# Designing a minibinder against a DUF2591 protein

The target is a DUF2591 domain-containing protein from Burkholderiales.

Target sequence: MKVSEMSGASLNYWVARAEGVDHAIATRDAMNYRPSEVWSQGGPIIDRERITVNAWQDGSGEWTADVERATGPIAAYGGKTALIAAMRAYVASKFGEEVPDAGI

Starting binder sequence: GKEIKLLLAIYRKDGTYIKVPVAITENKEKTLVELVKEKAREALGDPKAKVKVKLLTDDGKGELPEEEVTEEEFKKAIEEAKGSILIVYVFVQ

Structure prediction before any mutation:
Amino acid sequence: MKVSEMSGASLNYWVARAEGVDHAIATRDAMNYRPSEVWSQGGPIIDRERITVNAWQDGSGEWTADVERATGPIAAYGGKTALIAAMRAYVASKFGEEVPDAGI
Amino acid sequence: GKEIKLLLAIYRKDGTYIKVPVAITENKEKTLVELVKEKAREALGDPKAKVKVKLLTDDGKGELPEEEVTEEEFKKAIEEAKGSILIVYVFVQ
Repeated sequence: MKVSEMSGASLNYWVARAEGVDHAIATRDAMNYRPSEVWSQGGPIIDRERITVNAWQDGSGEWTADVERATGPIAAYGGKTALIAAMRAYVASKFGEEVPDAGI
Repeated sequence: GKEIKLLLAIYRKDGTYIKVPVAITENKEKTLVELVKEKAREALGDPKAKVKVKLLTDDGKGELPEEEVTEEEFKKAIEEAKGSILIVYVFVQ
């Protein structure tokens, strides 16, 4: 599963895994832990990880995001909302471009 | 031409920077590097800015080479970034 295309429960699950929550708890919490949709859950991650979000100015309403690194980020991630873009960037910073898609 | 979406990280001489999502379209008259430079000058508000265009290596170190990216390197990086948006570093000289 490509992180750049991930949304909804899959994205929220992998954010929980990036936060260090084990798979059993991350699966159980999937209906209530929605950092890609709920600012009070995703905002602290953006703040802590120093995630940059940038709005496209082309009328699309879309966003890009990247995680700050000492040497600079290599890739940015898109999303229909700032939270989706930011959480995709965060998950990719921990696990790379692809994650397993089975079992969630 | 095909539209290519990029994120430009534009660094001024003093180390301050801006990040700007841009779209460029390949054409017969201009290289990818030239198109990026045009977008960078536009974002800086300086049509005469001297800039160098660089890509970080994807070898886990994220090193900036001394030299400007070649067209062949740039095209390869765009192809390899198909799911994500390539970040292009632009340095004001």

All structures and binding outcomes here are computer predictions, and none has been measured.

## 1. L6D, S84K and L86F

What happens when L6D puts a charge in the binder's first strand, while S84K and L86F alter the loop before its fourth? Binding is predicted to weaken greatly. The binder's Ser84 originally rests against target Tyr77, Leu86 grazes target Ile74, and Leu6 has no steady contact. The candidate cannot be placed reliably on the target. Aspartate suits strands poorly and might disturb the fold, but no substitution is tested alone.

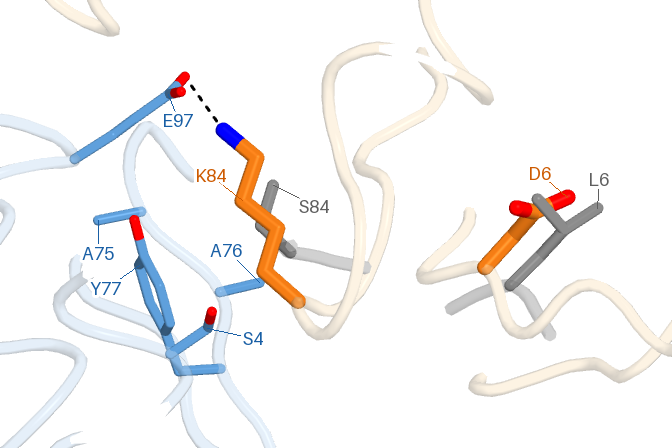
S84K and L6D with target Ala76, Tyr77 and Glu97, showing old side chains in gray, new ones in orange and target residues in blue. Here and below, any dashes link polar atoms that lie close in one sampled model; the discussion ignores those that don't recur across predictions.

## 2. K5Q, L7H and D58P

How does the starting design respond to K5Q and L7H in the first strand, plus D58P in a loop? It is expected to become a much weaker binder. Beforehand, the binder's Lys5 lies against target Trp56 and its Leu7 against target Ala76. More polar or shorter side chains may cover these nonpolar surfaces less well, although there is no trustworthy bound structure to check.

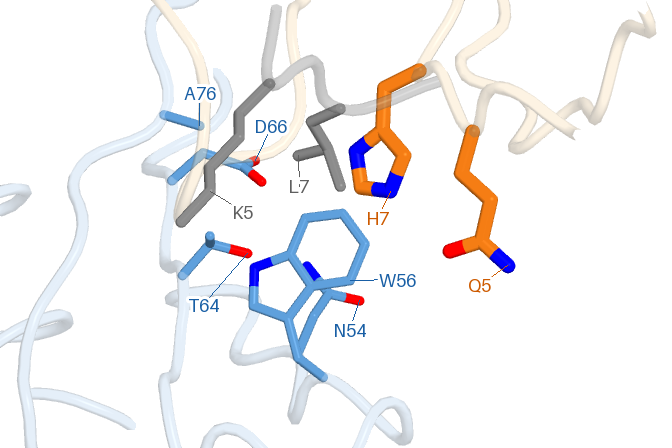
L7H and K5Q with target Trp56, Asp66 and Ala76.

## 3. G62P, E67G, S84D and Y89I

What about the loop substitutions G62P, E67G and S84D, combined with Y89I in the fourth strand? Together they are predicted to weaken binding sharply, so the starting design stays. No dependable complex emerges. Isoleucine lacks the hydroxyl with which binder Tyr89 hydrogen-bonds to the backbone of target Pro73, which is one possible cost among several.

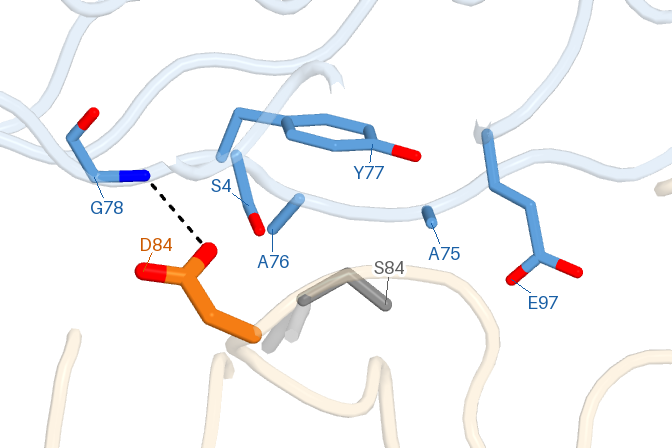
S84D with target Ser4, Tyr77 and Glu97.

## 4. K5R, A9V and I87V

Do three conservative strand substitutions, K5R, A9V and I87V, make a difference? They are predicted to strengthen binding, and all are carried forward. Binder Arg5 keeps lysine's packing against target Trp56 and adds salt bridges to target Asp58 and Glu62. Arginine's long, flat-ended cation plausibly suits an aromatic ring flanked by acids.

Binder Val9 now brushes target Pro73. Binder Val87 still meets target Pro73, Ile74 and Ala75, but gives up isoleucine's contacts with Asp66 and Ala76 and its backbone hydrogen bond to Ile74. Meanwhile, the binder's Leu7 reaches target Asp66 and its Lys19 bonds to target Thr52, so the smaller valine may let its neighbors settle closer.

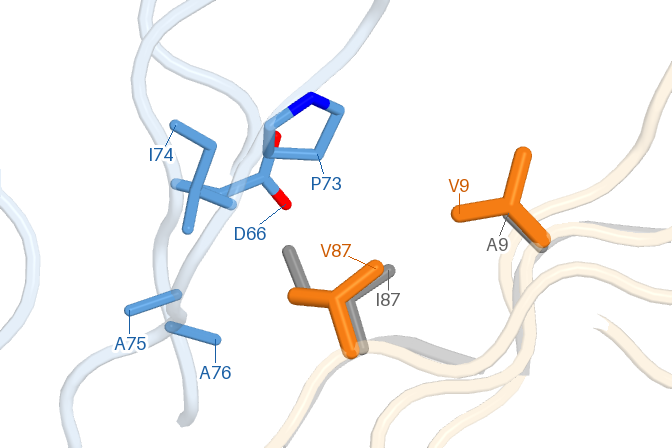
I87V and A9V with target Asp66, Pro73, Ile74 and Ala75.

## 5. L56P, D58E, F74L and S84P

Where do L56P, D58E and S84P in the loops lead, together with F74L in the second helix? This candidate is expected to be a stronger binder and becomes the best design so far. Binder Pro84 retains serine's contact with target Tyr77 and adds target Glu97. Binder Pro56 stays against target Ile74, Glu58 only skims that residue, and Leu74 makes no steady contact. The binder's Gly60 and Tyr89 also gain hydrogen bonds to target Thr71. Prolines restrict the backbone and may hold these loops in a useful shape.

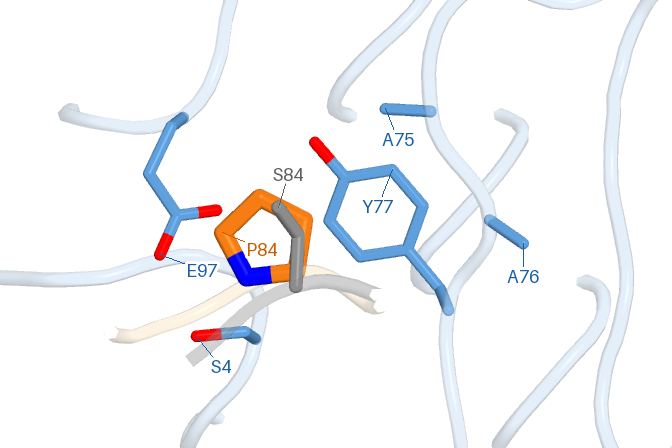
S84P with target Ser4, Tyr77 and Glu97.

## 6. V9W, Y11S and G62N

What follows from V9W and Y11S in the first strand, with G62N in a loop? The set is predicted to weaken binding. Where binder Val9 meets only target Pro73, tryptophan also reaches Glu68 and Gly72, and binder Asn62 engages target Thr71 and Ile74. However, binder Lys19 leaves target Pro73, and binder Gly60 loses its hydrogen bonds to target Thr71. The new contacts may come at the expense of more useful ones.

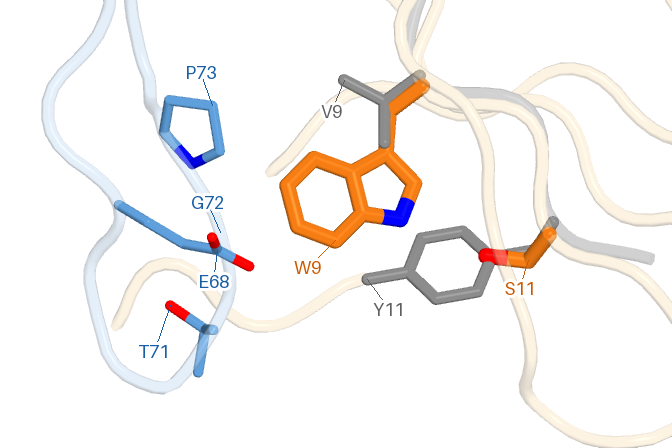
V9W and Y11S with target Glu68, Gly72 and Pro73.

## 7. N27E

Does N27E, which adds a negative charge to a binder loop, matter? Predicted binding is essentially unchanged, and the substitution is not kept. Neither side chain holds a contact with the target. Elsewhere, binder Gly60 gains a backbone hydrogen bond to target Ala70, while binder Lys19 stops packing against target Glu68.

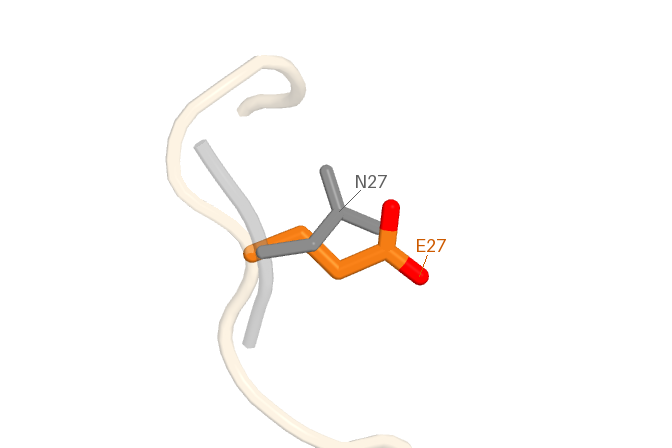
N27E, with no target residue near enough to be drawn.

## 8. G62P

What does the loop substitution G62P do on its own? It is predicted to strengthen binding and joins the best design so far. Binder Gly62 only grazes target Thr71, and proline has no steady contact at all. Yet the backbone hydrogen bonds to that threonine shift from the binder's Gly60 to its Asp59 and Lys61, suggesting that proline helps by shaping the loop. Candidate 3 also contains G62P, which shows how a useful substitution can be hidden in a different setting.

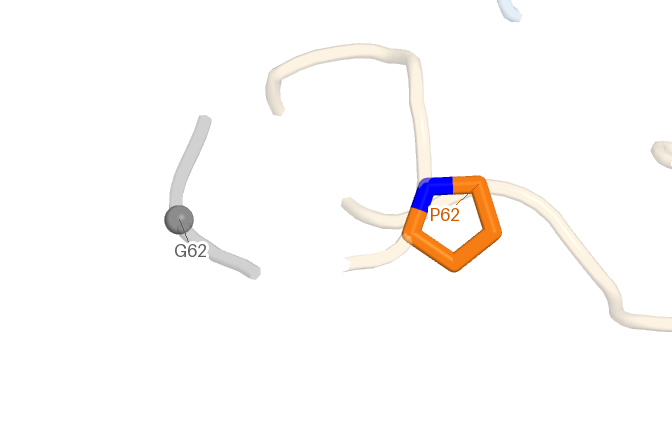
G62P, with the old binder laid onto the new pose and no target residue close enough to be drawn.

## 9. V9A, E58D, D59A and I85V

How does the binder fare when V9A, E58D, D59A and I85V each shorten a side chain? A much weaker binder is expected. In the first strand, Ala9 no longer reaches target Pro73. In the binder's loops, Asp58 loses the hydrogen bond that Glu58 makes to target Arg69, Ala59 loses backbone pairing with target Ala70 and Thr71, and Val85 keeps target Ala76 but loses Thr64. These losses apparently outweigh the hydrogen bonds gained elsewhere.

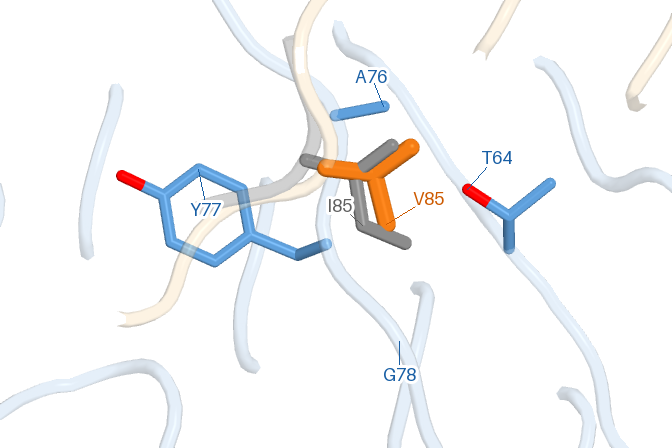
I85V with target Thr64, Ala76 and Tyr77.

## 10. R5K, P84S and V87I

What if R5K, P84S and V87I restore three starting residues? Predicted binding weakens greatly. Binder Lys5 keeps arginine's partners, target Trp56 and Glu62, but Ser84 loses target Glu97, and Ile87 trades target Pro73 for Ala76. The binder's Lys19 and Pro56 also lift off target Pro73 and Ile74, respectively. Extra bulk at binder position 87 may hold the surfaces apart, though the reversions cannot be separated here.

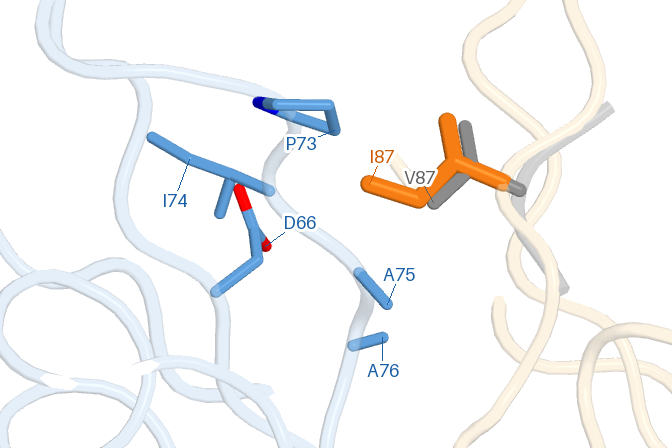
V87I with target Pro73, Ile74, Ala75 and Ala76.

## 11. G83Y, P84I and Y89K

Which way do G83Y and P84I in a loop, plus Y89K in the fourth strand, move the design? They are predicted to weaken binding severely. Binder Tyr83 gains contacts with target Lys2 and Ser4, and Ile84 adds target Ala75 to proline's partners. But binder Lys89 bonds to the backbone of target Thr71 in place of Pro73, while the binder's Asp59 and Lys61 lose their bonds to Thr71. Added packing seems a poor exchange for that network.

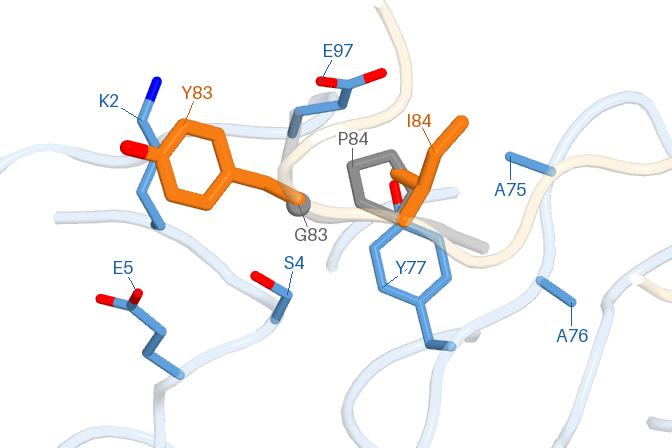
P84I and G83Y with target Lys2, Ser4, Tyr77 and Glu97.

## 12. L6R, L7V and K19R

What comes of L6R and L7V in the first strand, with K19R in the second? This is expected to be a far weaker binder. Binder Val7 keeps target Ala76 but loses Asp66. Binder Arg19 also stops packing against that aspartate, though it retains lysine's salt bridges to target Asp66 and Glu68. Such modest changes hardly explain the size of the drop. Binder Arg6, like leucine, only brushes target Trp56, so any harm from it may lie in the fold.

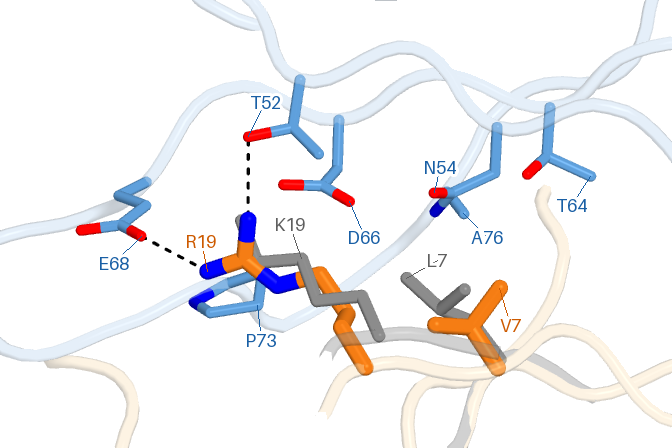
K19R and L7V with target Thr52, Asp66, Glu68 and Ala76.

## 13. R5K, P56L, E68D and P84R

How does R5K in the first strand combine with P56L, E68D and P84R in the loops? The prediction is much weaker binding. The binder's Lys5 and Leu56 preserve the existing contacts, and its residue 68 stays out of the interface. Binder Arg84 loses target Glu97 despite their opposite charges, and the binder's Asp59 and Lys61 lose their hydrogen bonds to target Thr71. Removing two prolines may loosen the loops.

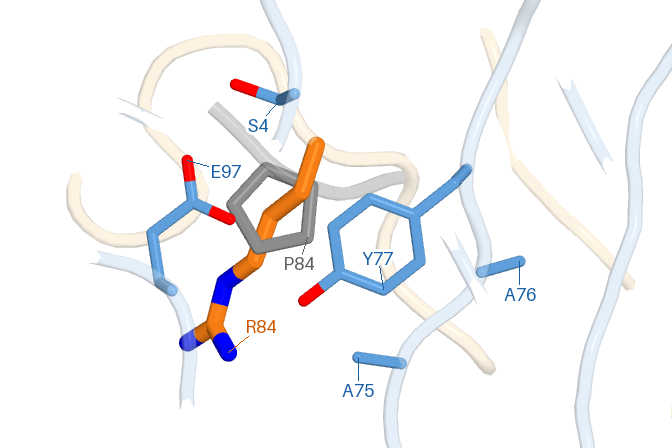
P84R with target Ser4, Tyr77 and Glu97.

## 14. K19L, E58I, P84H and V87W

What is the effect of K19L and V87W in the strands, alongside E58I and P84H in the loops? They are predicted to weaken binding greatly, and no convincing bound arrangement is found. Leucine cannot reproduce binder Lys19's hydrogen bond to target Thr52 or its salt bridges to target Asp66 and Glu68. Tryptophan may also be too large for the place where binder Val87 meets target Pro73 through Ala75.

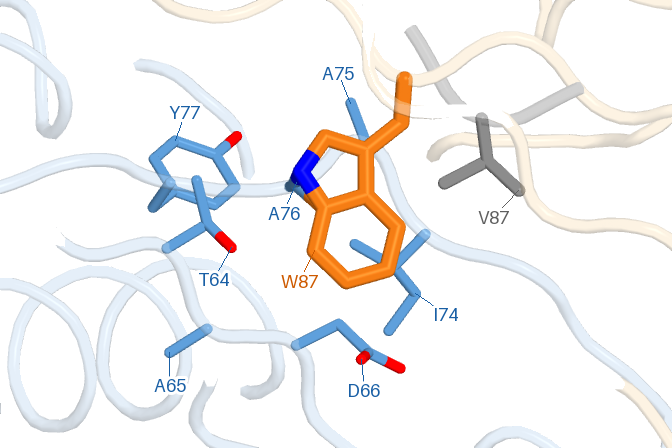
V87W with target Asp66, Ile74, Ala75 and Ala76.

## 15. G60E

What changes when G60E gives a loop glycine a side chain? The candidate is expected to be a weaker binder. Binder Gly60 lightly touches target Arg69 and Thr71 through Ile74, whereas glutamate skims only Thr71. The flanking binder residues, Asp59 and Lys61, lose their hydrogen bonds to that threonine. Glycine's small size or backbone freedom probably lets the two loops approach closely.

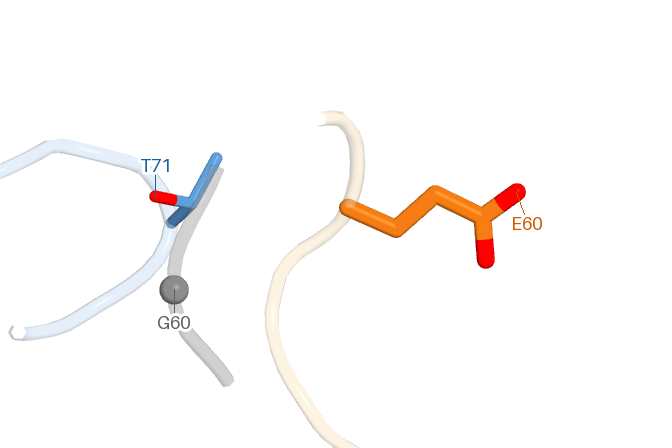
G60E with target Thr71, the old binder laid onto the new pose.

## 16. V9M, A23E and K61L

How do V9M and A23E in the first two strands fare with K61L in a loop? Binding is predicted to weaken sharply. Binder Met9 still meets target Pro73, and Leu61 still engages target Thr71. Binder Ala23 merely grazes target Trp56, but glutamate there sits close to target Asp58, where repulsion is likely. Binder Lys19 also loses target Pro73, and binder Asp59 loses its backbone pairing with target Thr71.

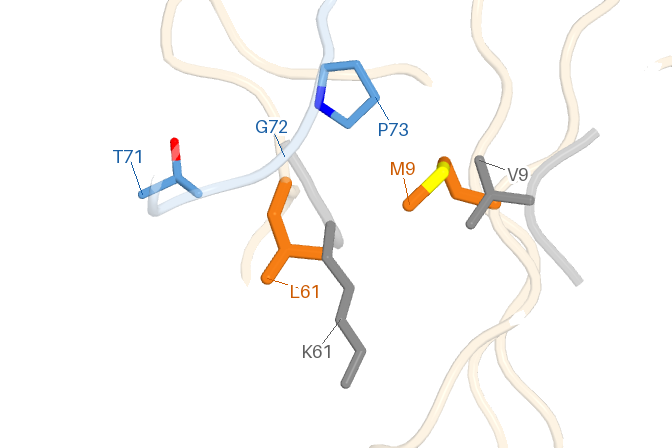
K61L and V9M with target Thr71, Gly72 and Pro73.

## 17. V87F

What does an aromatic ring in the fourth strand, V87F, do alone? It is predicted to weaken binding by a wide margin. Phenylalanine gains target Asp66 and Ala76 but loses Pro73. Around it, binder Leu7 loses target Asp66, binder Lys19 loses target Pro73, and binder Pro56 loses target Ile74. The last two losses also accompany isoleucine in candidate 10, supporting the inference that bulk here pushes neighboring residues off the target.

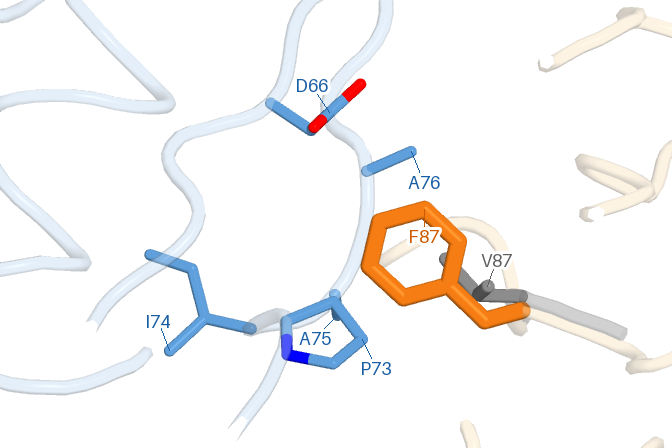
V87F with target Asp66, Pro73, Ile74 and Ala76.

## 18. R5Y, V9L, E58R and I85R

What results from R5Y and V9L in the first strand, with E58R and I85R in the loops? A far weaker binder is expected, and its position on the target is uncertain. Tyrosine cannot replace binder Arg5's salt bridge to target Glu62. A long, charged arginine may also fit badly where binder Ile85 rests on target Thr64 and Ala76.

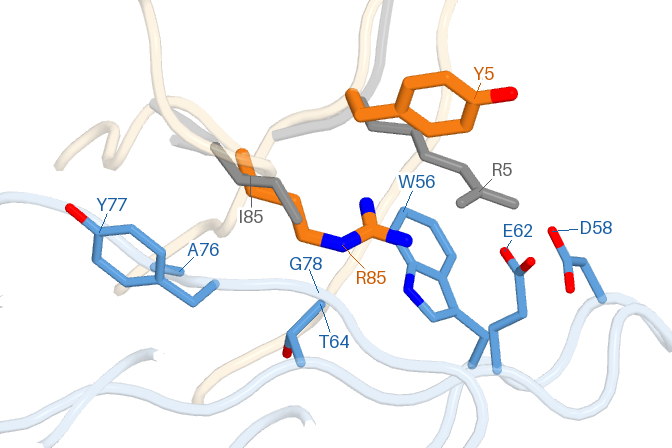
I85R and R5Y with target Trp56, Glu62, Thr64 and Ala76, the candidate laid onto the earlier design's pose.

## What the predictions favor

The best design overall is candidate 8, which carries K5R, A9V, L56P, D58E, G62P, F74L, S84P and I87V. It is expected to be a much stronger binder than the starting design, and its interface is modelled with confidence.

Final sequence: GKEIRLLLVIYRKDGTYIKVPVAITENKEKTLVELVKEKAREALGDPKAKVKVKLPTEDGKPELPEEEVTEEELKKAIEEAKGPILVVYVFVQ

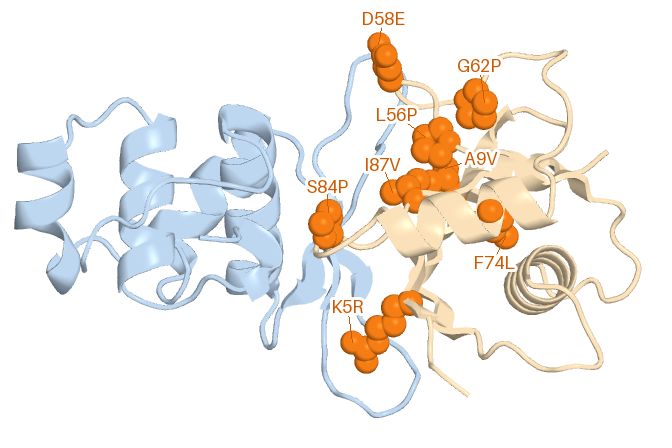
The whole final complex, with the target in pale blue, the binder in pale orange and side chains that differ from the start as orange spheres.

The predictions favor compact nonpolar side chains along the target's stretch from Pro73 to Tyr77. The binder's Val9 covers Pro73, its Pro56 covers Ile74, its Leu7 and Ile85 cover Ala76, and its Pro84 covers Tyr77. Binder Val87 spans target Pro73 to Ala75, and a small side chain appears to suit it best. Hydrogen bonds from the binder's Ile85 backbone to target Ala76, and from its Tyr89 to target Pro73, complete this patch.

Beside it, the favored design places positive charges against the target's acids. Binder Arg5 lies on target Trp56 and pairs with Glu62, while binder Lys19 pairs with target Asp66 and Glu68. Binder Pro21 adds packing against target Asn54 and Trp56.

The target's loop from Arg69 to Thr71 is held mainly by backbone hydrogen bonds from the binder's Glu58, Asp59 and Lys61. Single substitutions here favor glycine over glutamate at binder position 60 and proline over glycine at 62.

The clearest things to avoid in the binder are therefore a large ring at 87 and glutamate at 60. Less directly, the combined substitutions argue against an acid at 23, a charge at 6, removing the positive charge at 5 or 19, and replacing Tyr89 or the loop prolines. Throughout, added contacts tend not to strengthen predicted binding when they displace those the neighboring residues already make.